Side-chain substitutions in a minibinder against ribosomal protein bL25

A binder at this site on the large ribosomal subunit protein bL25 from Desulfovibrionales must cover a chemically mixed surface. Strands and short helices place aliphatic side chains beside polar and charged ones, so burying the former risks stripping water from the latter without supplying a new partner. All structures are predicted, and each effect is judged from a computed assessment of the interface, with no laboratory measurement.

Target sequence: MSEVASLQLSQRKELGKGPSSRMRTQGLVPGVYYNAQGENISFAVANVALGKAFEKVRYSKMIELHIDVDGKIEKRNALFKSLVAHPVKRRYEHVDFVGIELDKEVQVAIPLRVTGRSKGVVLGGKLETYKEEILVRCLPTAIPDAITFDITNLNIGDKVFVDDLQMPADVKAVFDRNYLVLSILAGRAKTEEEEQENNNDN

Starting binder sequence: DPELERILAPFYDPDDQDRVDVIALARIQYRLIRQDYPDDPDVLREYRDEVRRILEQTSDPDEVYDRFEALYDRFVARAEQ

The two are predicted to dock like this:
Amino acid sequence: MSEVASLQLSQRKELGKGPSSRMRTQGLVPGVYYNAQGENISFAVANVALGKAFEKVRYSKMIELHIDVDGKIEKRNALFKSLVAHPVKRRYEHVDFVGIELDKEVQVAIPLRVTGRSKGVVLGGKLETYKEEILVRCLPTAIPDAITFDITNLNIGDKVFVDDLQMPADVKAVFDRNYLVLSILAGRAKTEEEEQENNNDN
Amino acid sequence: DPELERILAPFYDPDDQDRVDVIALARIQYRLIRQDYPDDPDVLREYRDEVRRILEQTSDPDEVYDRFEALYDRFVARAEQ
Repeated sequence: MSEVASLQLSQRKELGKGPSSRMRTQGLVPGVYYNAQGENISFAVANVALGKAFEKVRYSKMIELHIDVDGKIEKRNALFKSLVAHPVKRRYEHVDFVGIELDKEVQVAIPLRVTGRSKGVVLGGKLETYKEEILVRCLPTAIPDAITFDITNLNIGDKVFVDDLQMPADVKAVFDRNYLVLSILAGRAKTEEEEQENNNDN
Repeated sequence: DPELERILAPFYDPDDQDRVDVIALARIQYRLIRQDYPDDPDVLREYRDEVRRILEQTSDPDEVYDRFEALYDRFVARAEQ
């Protein structure tokens, strides 16, 4: 039984270099919410609340925003679009949310999680991962925590493309080309066979 | 709001970022509650009294955060009834 995380935002009318800097010293983080209907709302959020919310939802679970719109509290379902953290301190610099609707599909980048131990790697090969995230389309309630792929049966020279990935129910990968996701490369003396295959003399 | 700021002032410490952060949360939450109860000064006073009570009972920022969230949720649910 999981509950939808919520986050309280305060609308603001003007953002500038000066006002944003002072907000951060007051424990506030500036941000923007936008949606497909053309709304664009500038807001401030408490740094502590933002951090706790992000720990729960990251980029893949929806969050209910409570925000002042035209003098009334309104609720908006959203996903984190970006979160910029201070490189050294536990503070955030800014946040963007994108509005979503529960009955419309969204596109999100989902982490790729590799499982198992490749036969090729056991024999001295090396796993090379070219994509750490997979772009998918699904309803907000169907967003998976990760796309998993078992590499146990992969040998040196094997390649895995996005079409080879097994998507969870109601989730579809989004791509223009069937791009390479990972491969098992030769580590030593077996390199001659790969070099021969990769030799594209004119 | 001057009444809320009087309640928050004893808890404020500019050298304690955790306190600064939960105070910022309280201000945002109160601003939203005021919009749910625009003509209800007694309800807003109840809310401020609960904020004061929380800050008097604990100085642990994580506990303050949890209690502020519960307080906010209770009053939002009340407004929807």

The 81-residue binder faces the target with its second and fourth helices. Each step makes substitutions in the template, the best binder up to that point, and is compared with it.

Step 1 is L25N+Q29Y, in the second helix. Binder Leu25 rests against target Ala46, and Gln29 hydrogen-bonds to target Gln8. The pair is predicted to destabilize the complex severely, and no reliable binding mode emerges. Tyrosine may be too bulky to reproduce the amide's hydrogen bond, but the two effects cannot be separated.

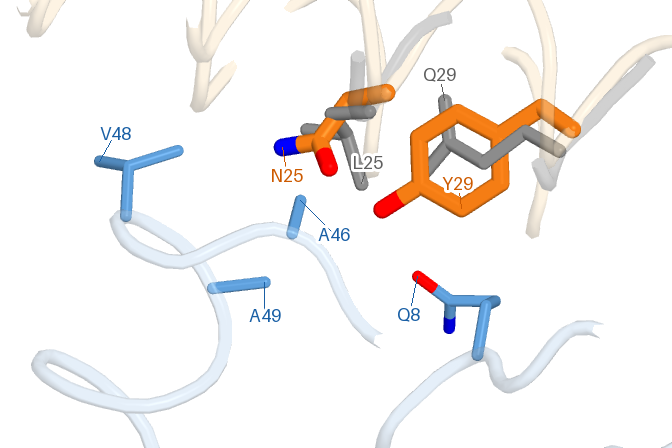
L25N+Q29Y overlaid on the template pose near target Gln8 and Ala46, with old side chains gray, new ones orange and target residues blue. Throughout, dashed lines are the polar contacts of just the one model drawn; the description keeps to bonds found in a majority of the models.

Step 2, D21L, replaces a second-helix aspartate that lies against target Val48. The calculation strongly disfavors it and cannot place the binder with confidence. Although leucine looks a natural partner for valine, the position probably needs a polar or acidic group.

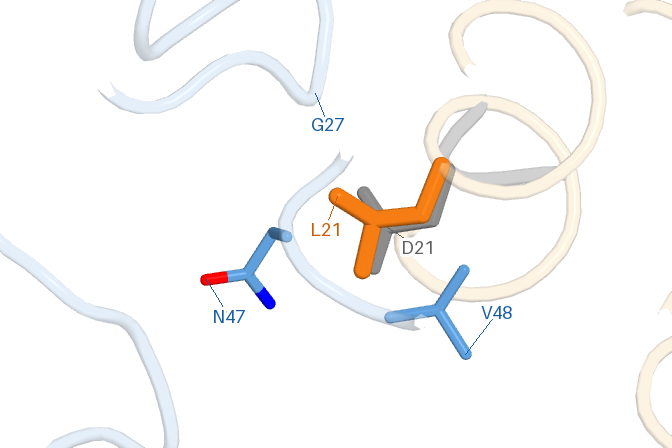
D21L overlaid on the template pose near target Gly27, Asn47 and Val48.

Step 3 makes Y72S in the fourth helix, where the tyrosine lies against target Gln8 and His66 and hydrogen-bonds to the histidine. Binding is predicted to be greatly impaired, with no dependable pose. Serine keeps a hydroxyl but presumably cannot reach His66 or cover the strand surface as the ring does.

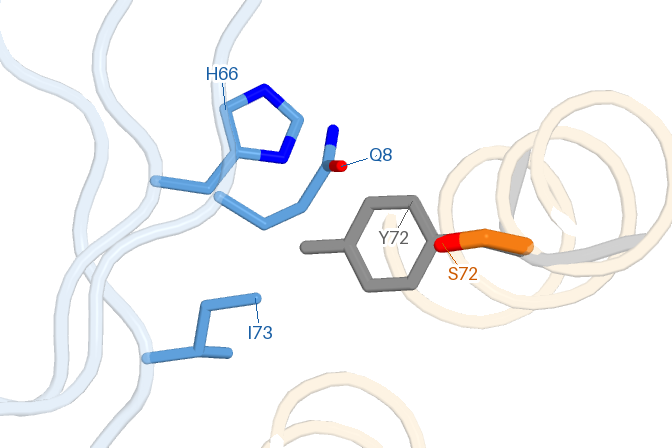
Y72S overlaid on the template pose near target Gln8, His66 and Ile73.

Step 4 combines Q17V+A24E+I28V in the second helix. Gln17 grazes target Gly27, Ala24 meets target Gly27 and Leu28, and Ile28 nestles among target Gln8, Leu9, Ser10, Leu28 and Val45. The set is heavily disfavored, and its docking is uncertain. Glutamate may crowd a charge against the target's leucine while valine underfills the neighboring space, though neither is tested alone.

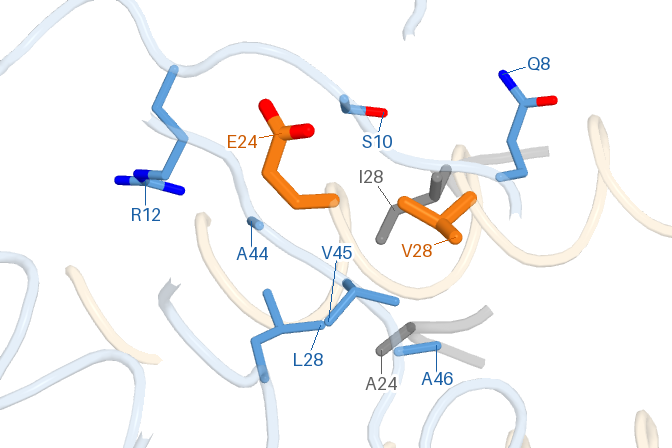
I28V and A24E near target Gln8, Ser10, Leu28 and Val45.

In step 5, Q35R+P38A, the binder's Gln35 lies along target Asp68, Gly71 and Lys72, while the loop residue Pro38 has no lasting contact. Predicted binding is essentially unchanged, and the template is retained. Arg35 touches the same residues without forming a salt bridge to Asp68, which suggests that this edge position gains little from a positive charge.

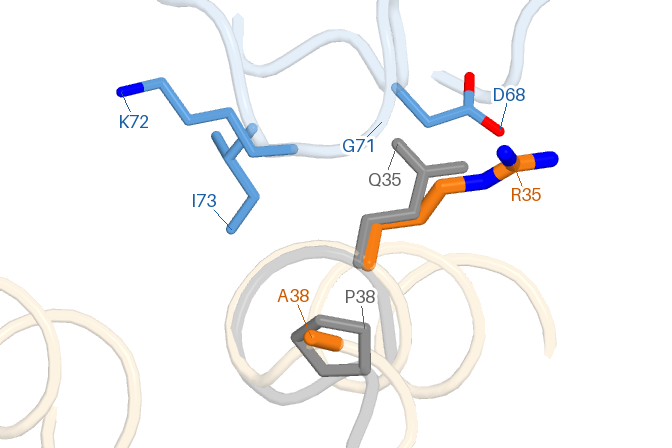
Q35R+P38A with target Asp68, Gly71, Lys72 and Ile73.

Step 6, Q29T+R31F, alters neighboring polar contacts in the second helix. Gln29 bonds to target Gln8, and Arg31 both hydrogen-bonds to target Ser10 and forms a salt bridge with target Asp68. A large destabilization is predicted, leaving the binder's position unresolved. Threonine is probably too short for the first contact, and phenylalanine can make neither of the arginine's bonds.

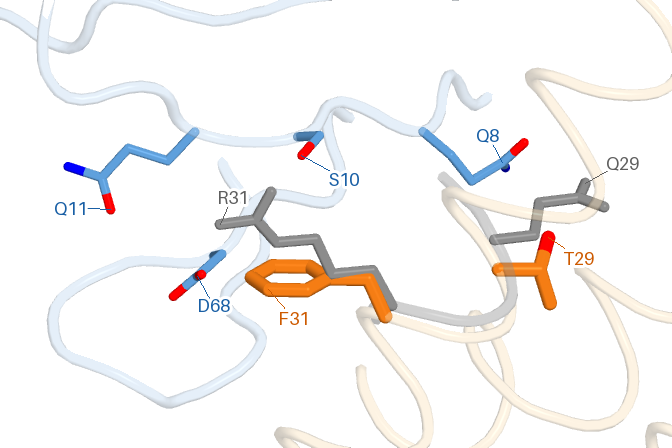
Q29T+R31F overlaid on the template pose near target Gln8, Ser10 and Asp68.

Step 7 changes both contacting tyrosines of the fourth helix with Y65F+Y72L. Tyr65 covers target Val48, Ala49 and Lys52, while Tyr72 bonds to target His66. The calculation strongly disfavors the pair and yields no trustworthy arrangement. Given step 3, losing Tyr72 could suffice to explain this, so the value of the Tyr65 hydroxyl remains open.

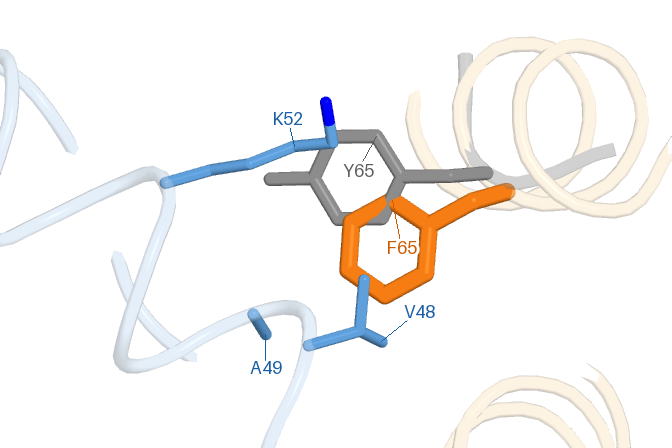
Y65F overlaid on the template pose near target Val48, Ala49 and Lys52.

Step 8 is I28V+Q35R+Y72L, affecting the binder's contacts around target Leu9 and Val45, Gly71, and His66, respectively. It is predicted to impair binding severely, and the model settles on no pose. Arg35 was tolerated in step 5, so the likelier causes are the lost tyrosine, the smaller side chain at 28, or both.

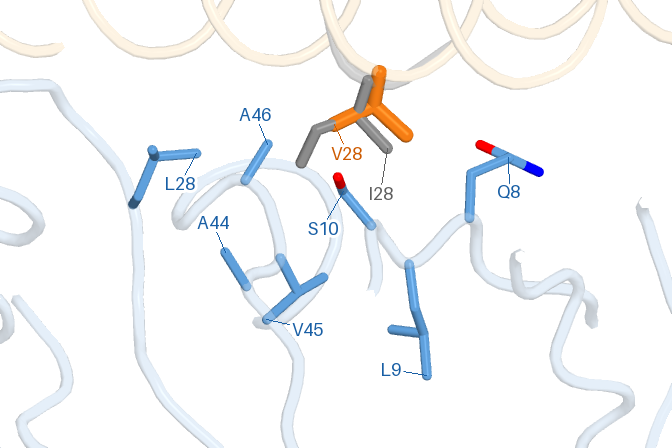
I28V overlaid on the template pose near target Leu9, Ser10, Leu28 and Val45.

Step 9, R31L+Y72T, replaces the arginine that links target Ser10 and Asp68 and the tyrosine paired with target His66. The complex is predicted to be far less stable, with no credible geometry. Leucine offers no polar group and threonine little reach, so both helices plausibly lose an anchor.

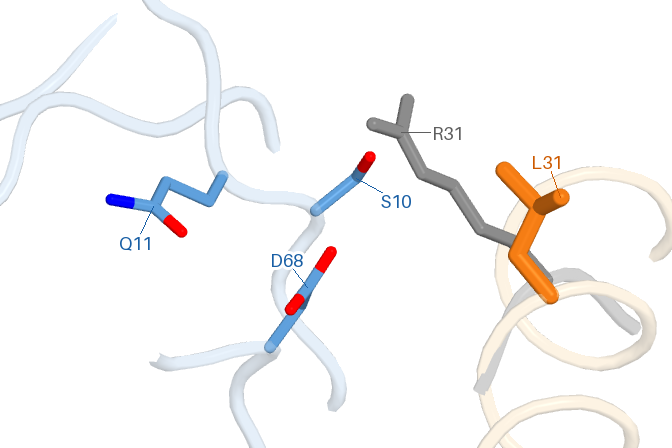
R31L overlaid on the template pose near target Ser10, Gln11 and Asp68.

Step 10 introduces A24G+Y65N+V76L. Ala24 sits by target Gly27 and Leu28, Tyr65 spans target Val48, Ala49 and Lys52, and Val76 in the fourth helix only brushes target Lys75. The combination is strongly disfavored, and its placement is unreliable. Glycine tends to loosen a helix and asparagine covers less surface than tyrosine, but their shares are unknown.

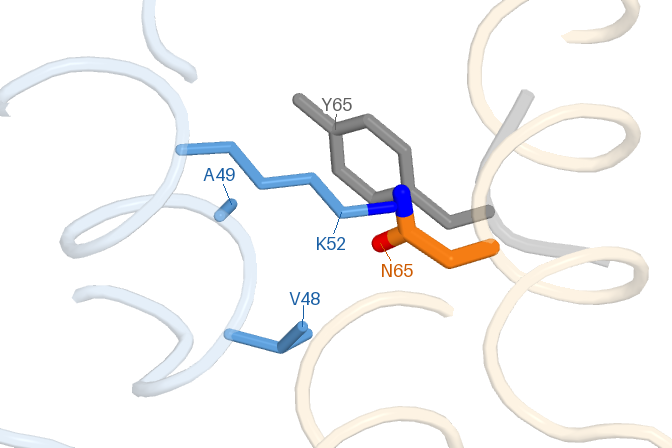
Y65N near target Val48, Ala49 and Lys52.

Step 11 changes the same tyrosine alone, with Y65Q, replacing the ring that lies over target Val48, Ala49 and Lys52. This is predicted to impair binding. Gln65 still touches Val48 and hydrogen-bonds to its backbone, and binder Asp66 gains a salt bridge with Lys52, but position 65 no longer contacts Ala49 or Lys52. The new polar bonds apparently do not repay the ring's broad coverage.

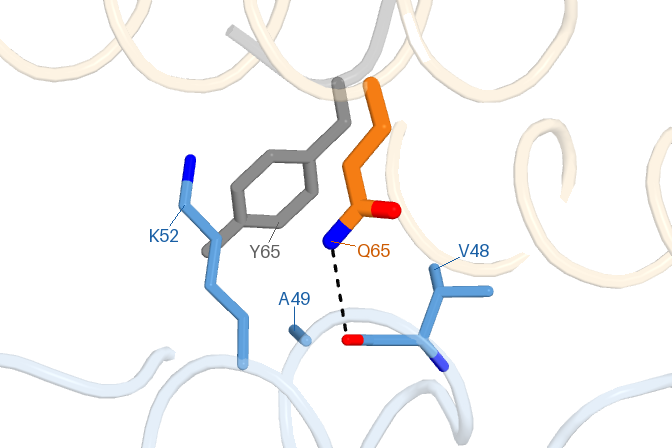
Y65Q near target Val48, Ala49 and Lys52.

Step 12, Q29V+R31S+D36Y, runs along the second helix. Gln29 bonds to target Gln8, Arg31 to target Ser10 and Asp68, and Asp36 touches target Ile73. The calculation disfavors it by a wide margin and gives no firm binding mode. As in step 6, the polar network on the target's strands is probably lost, obscuring any effect of Tyr36.

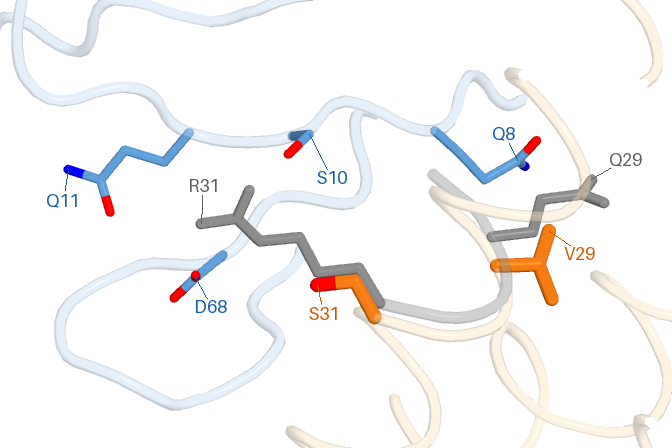
R31S and Q29V overlaid on the template pose near target Gln8, Ser10 and Asp68.

Step 13 makes Q29N+Q35I, replacing the glutamine bonded to target Gln8 and the one beside target Asp68, Gly71 and Lys72. Predicted stability falls sharply, and the pose is indeterminate. Asparagine keeps the amide but is a methylene shorter, so reach may matter at 29, although branched isoleucine could also fit poorly at 35.

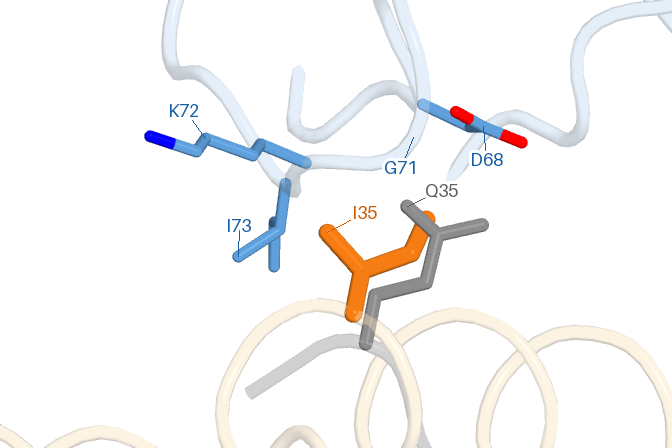
Q35I overlaid on the template pose near target Asp68, Gly71 and Lys72.

Step 14 is L32F+Q35G+D62H. Leu32 fits among target Gln8, His66, Ile67, Asp68 and Ile73, Gln35 borders target Gly71, and Asp62 in the fourth helix pairs with target Lys52. Binding is predicted to be greatly impaired, with no well-defined complex. Phenylalanine may overfill the leucine's niche, but the other substitutions prevent a firm attribution.

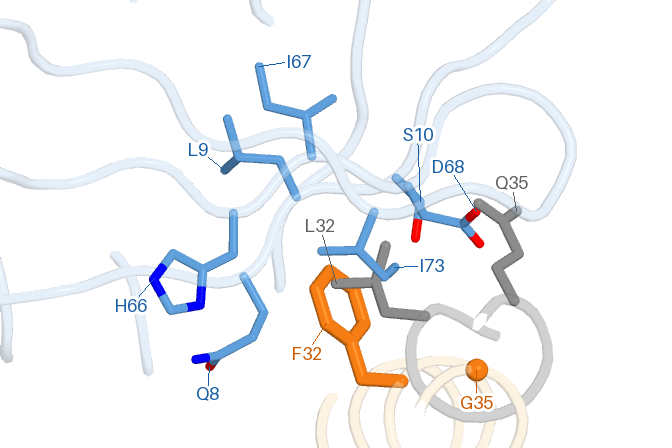
L32F and Q35G near target Gln8, His66, Ile67, Asp68 and Ile73.

Step 15, D21Y, returns to the binder aspartate beside target Val48. It is strongly disfavored by the calculation, which finds no convincing placement. Like leucine, tyrosine trades the carboxylate for a larger, uncharged side chain, reinforcing the inference that nonpolar bulk does not suit this spot.

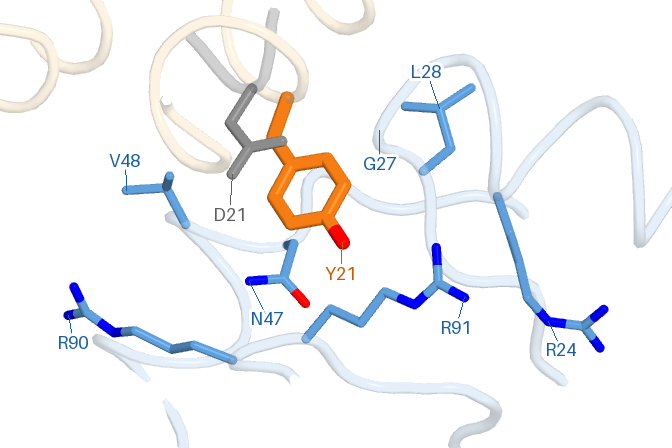
D21Y near target Gly27, Asn47, Val48 and Arg91.

Step 16 is P2R+L25N. Pro2, in the first helix, has no persistent target contact, and Leu25 rests on target Ala46. The pair is predicted to stabilize the complex and becomes the template. Asn25 still meets Ala46, Arg2 stays off the interface, and binder Ile28 loses contact with target Leu28. These contacts do not explain the gain, and neither substitution can be credited alone. The tolerance of Asn25 does, however, point to Q29Y as the likely problem in step 1.

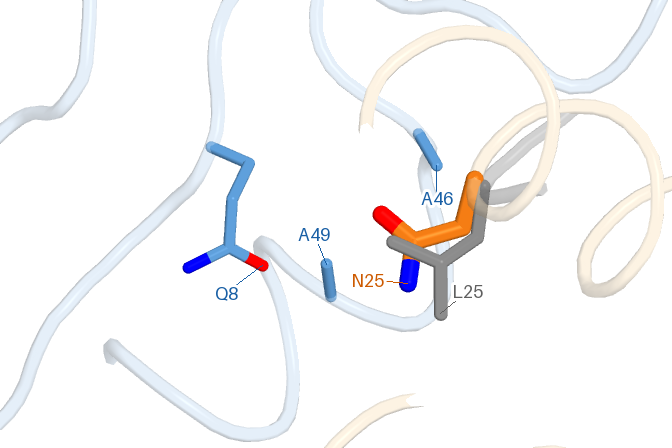
L25N near target Gln8, Ala46 and Ala49.

Step 17 makes D21E. In the current template, Asp21 touches target Val48 and forms a salt bridge with target Arg91. The substitution is predicted to improve binding and is carried forward. Glu21 contacts target Gly27, Asn47 and Val48, hydrogen-bonding to Asn47 and the Val48 backbone, while both the salt bridge and a contact between binder Gln17 and Arg91 disappear. The extra methylene probably lets the carboxylate reach donors at the start of a target helix, an interaction that leucine and tyrosine could not reproduce.

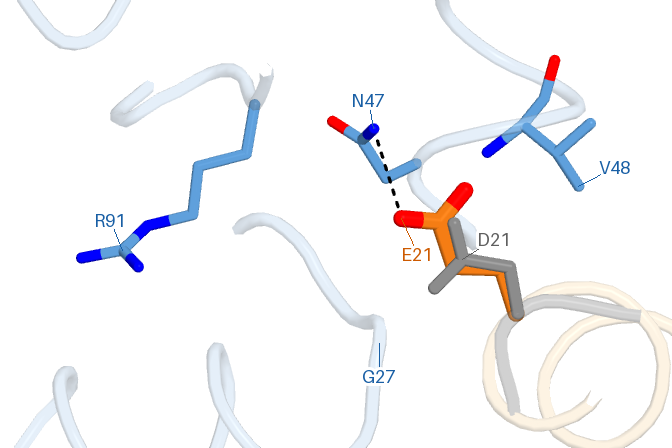
D21E near target Gly27, Asn47, Val48 and Arg91.

Step 18 combines Q35G+D36L+D40R. Gln35 now lies against target Gly71 and Lys72, Asp36 touches target Ile73, and Asp40, in a loop, makes no regular contact. The calculation favors the set, which becomes the template. Gly35 only skims Gly71, Leu36 rests against Ile73, and Arg40 remains unengaged. Leucine is plausibly a better neighbor for isoleucine than a carboxylate is, though no variant isolates that effect.

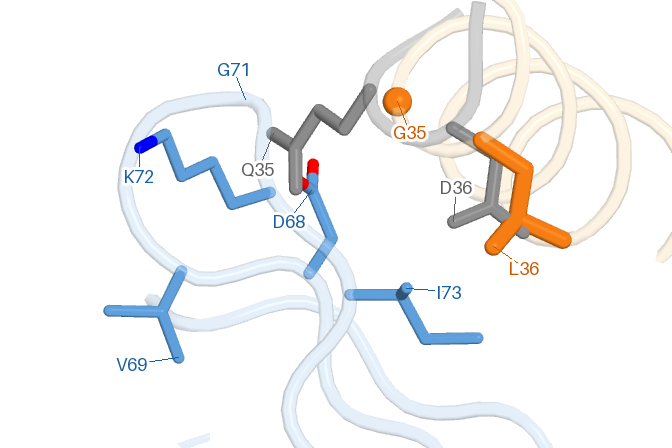
Q35G and D36L near target Asp68, Gly71, Lys72 and Ile73.

The best design overall carries P2R+D21E+L25N+Q35G+D36L+D40R. It is predicted to bind far better than the starting binder, and its interface is modelled with confidence.

Final binder sequence: DRELERILAPFYDPDDQDRVEVIANARIQYRLIRGLYPDRPDVLREYRDEVRRILEQTSDPDEVYDRFEALYDRFVARAEQ

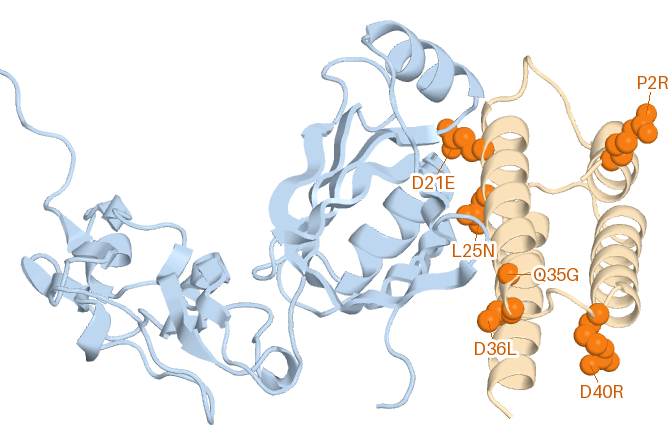
The whole final complex, with the target pale blue, the binder pale orange and side chains that differ from the start shown as orange spheres.

The predictions favor a binder that combines close nonpolar fit with polar groups of the right length. Single substitutions give the clearest guidance: glutamate at binder position 21 to reach target Asn47 and the Val48 backbone, tyrosine at 72 against target Gln8 and His66, and a broad ring at 65 over target Val48, Ala49 and Lys52.

Combined substitutions suggest, less firmly, keeping binder Gln29 for target Gln8 and Arg31 for target Ser10 and Asp68. They also support a small Ala24 beside target Leu28, with aliphatic Ile28 and Leu32 seated on the strands. Binder Asn25 and Leu36 are compatible with target Ala46 and Ile73, and position 35 accepts arginine or glycine in some combinations. Binder Val20 against target Gln26 and the salt bridge from Glu80 to target Lys75 persist but are untested.

The calculations argue against leucine or tyrosine at 21, against smaller polar replacements for either interface tyrosine, and, more tentatively, against disturbing the polar contacts at 29 and 31 or resizing the side chains at 24, 28 and 32.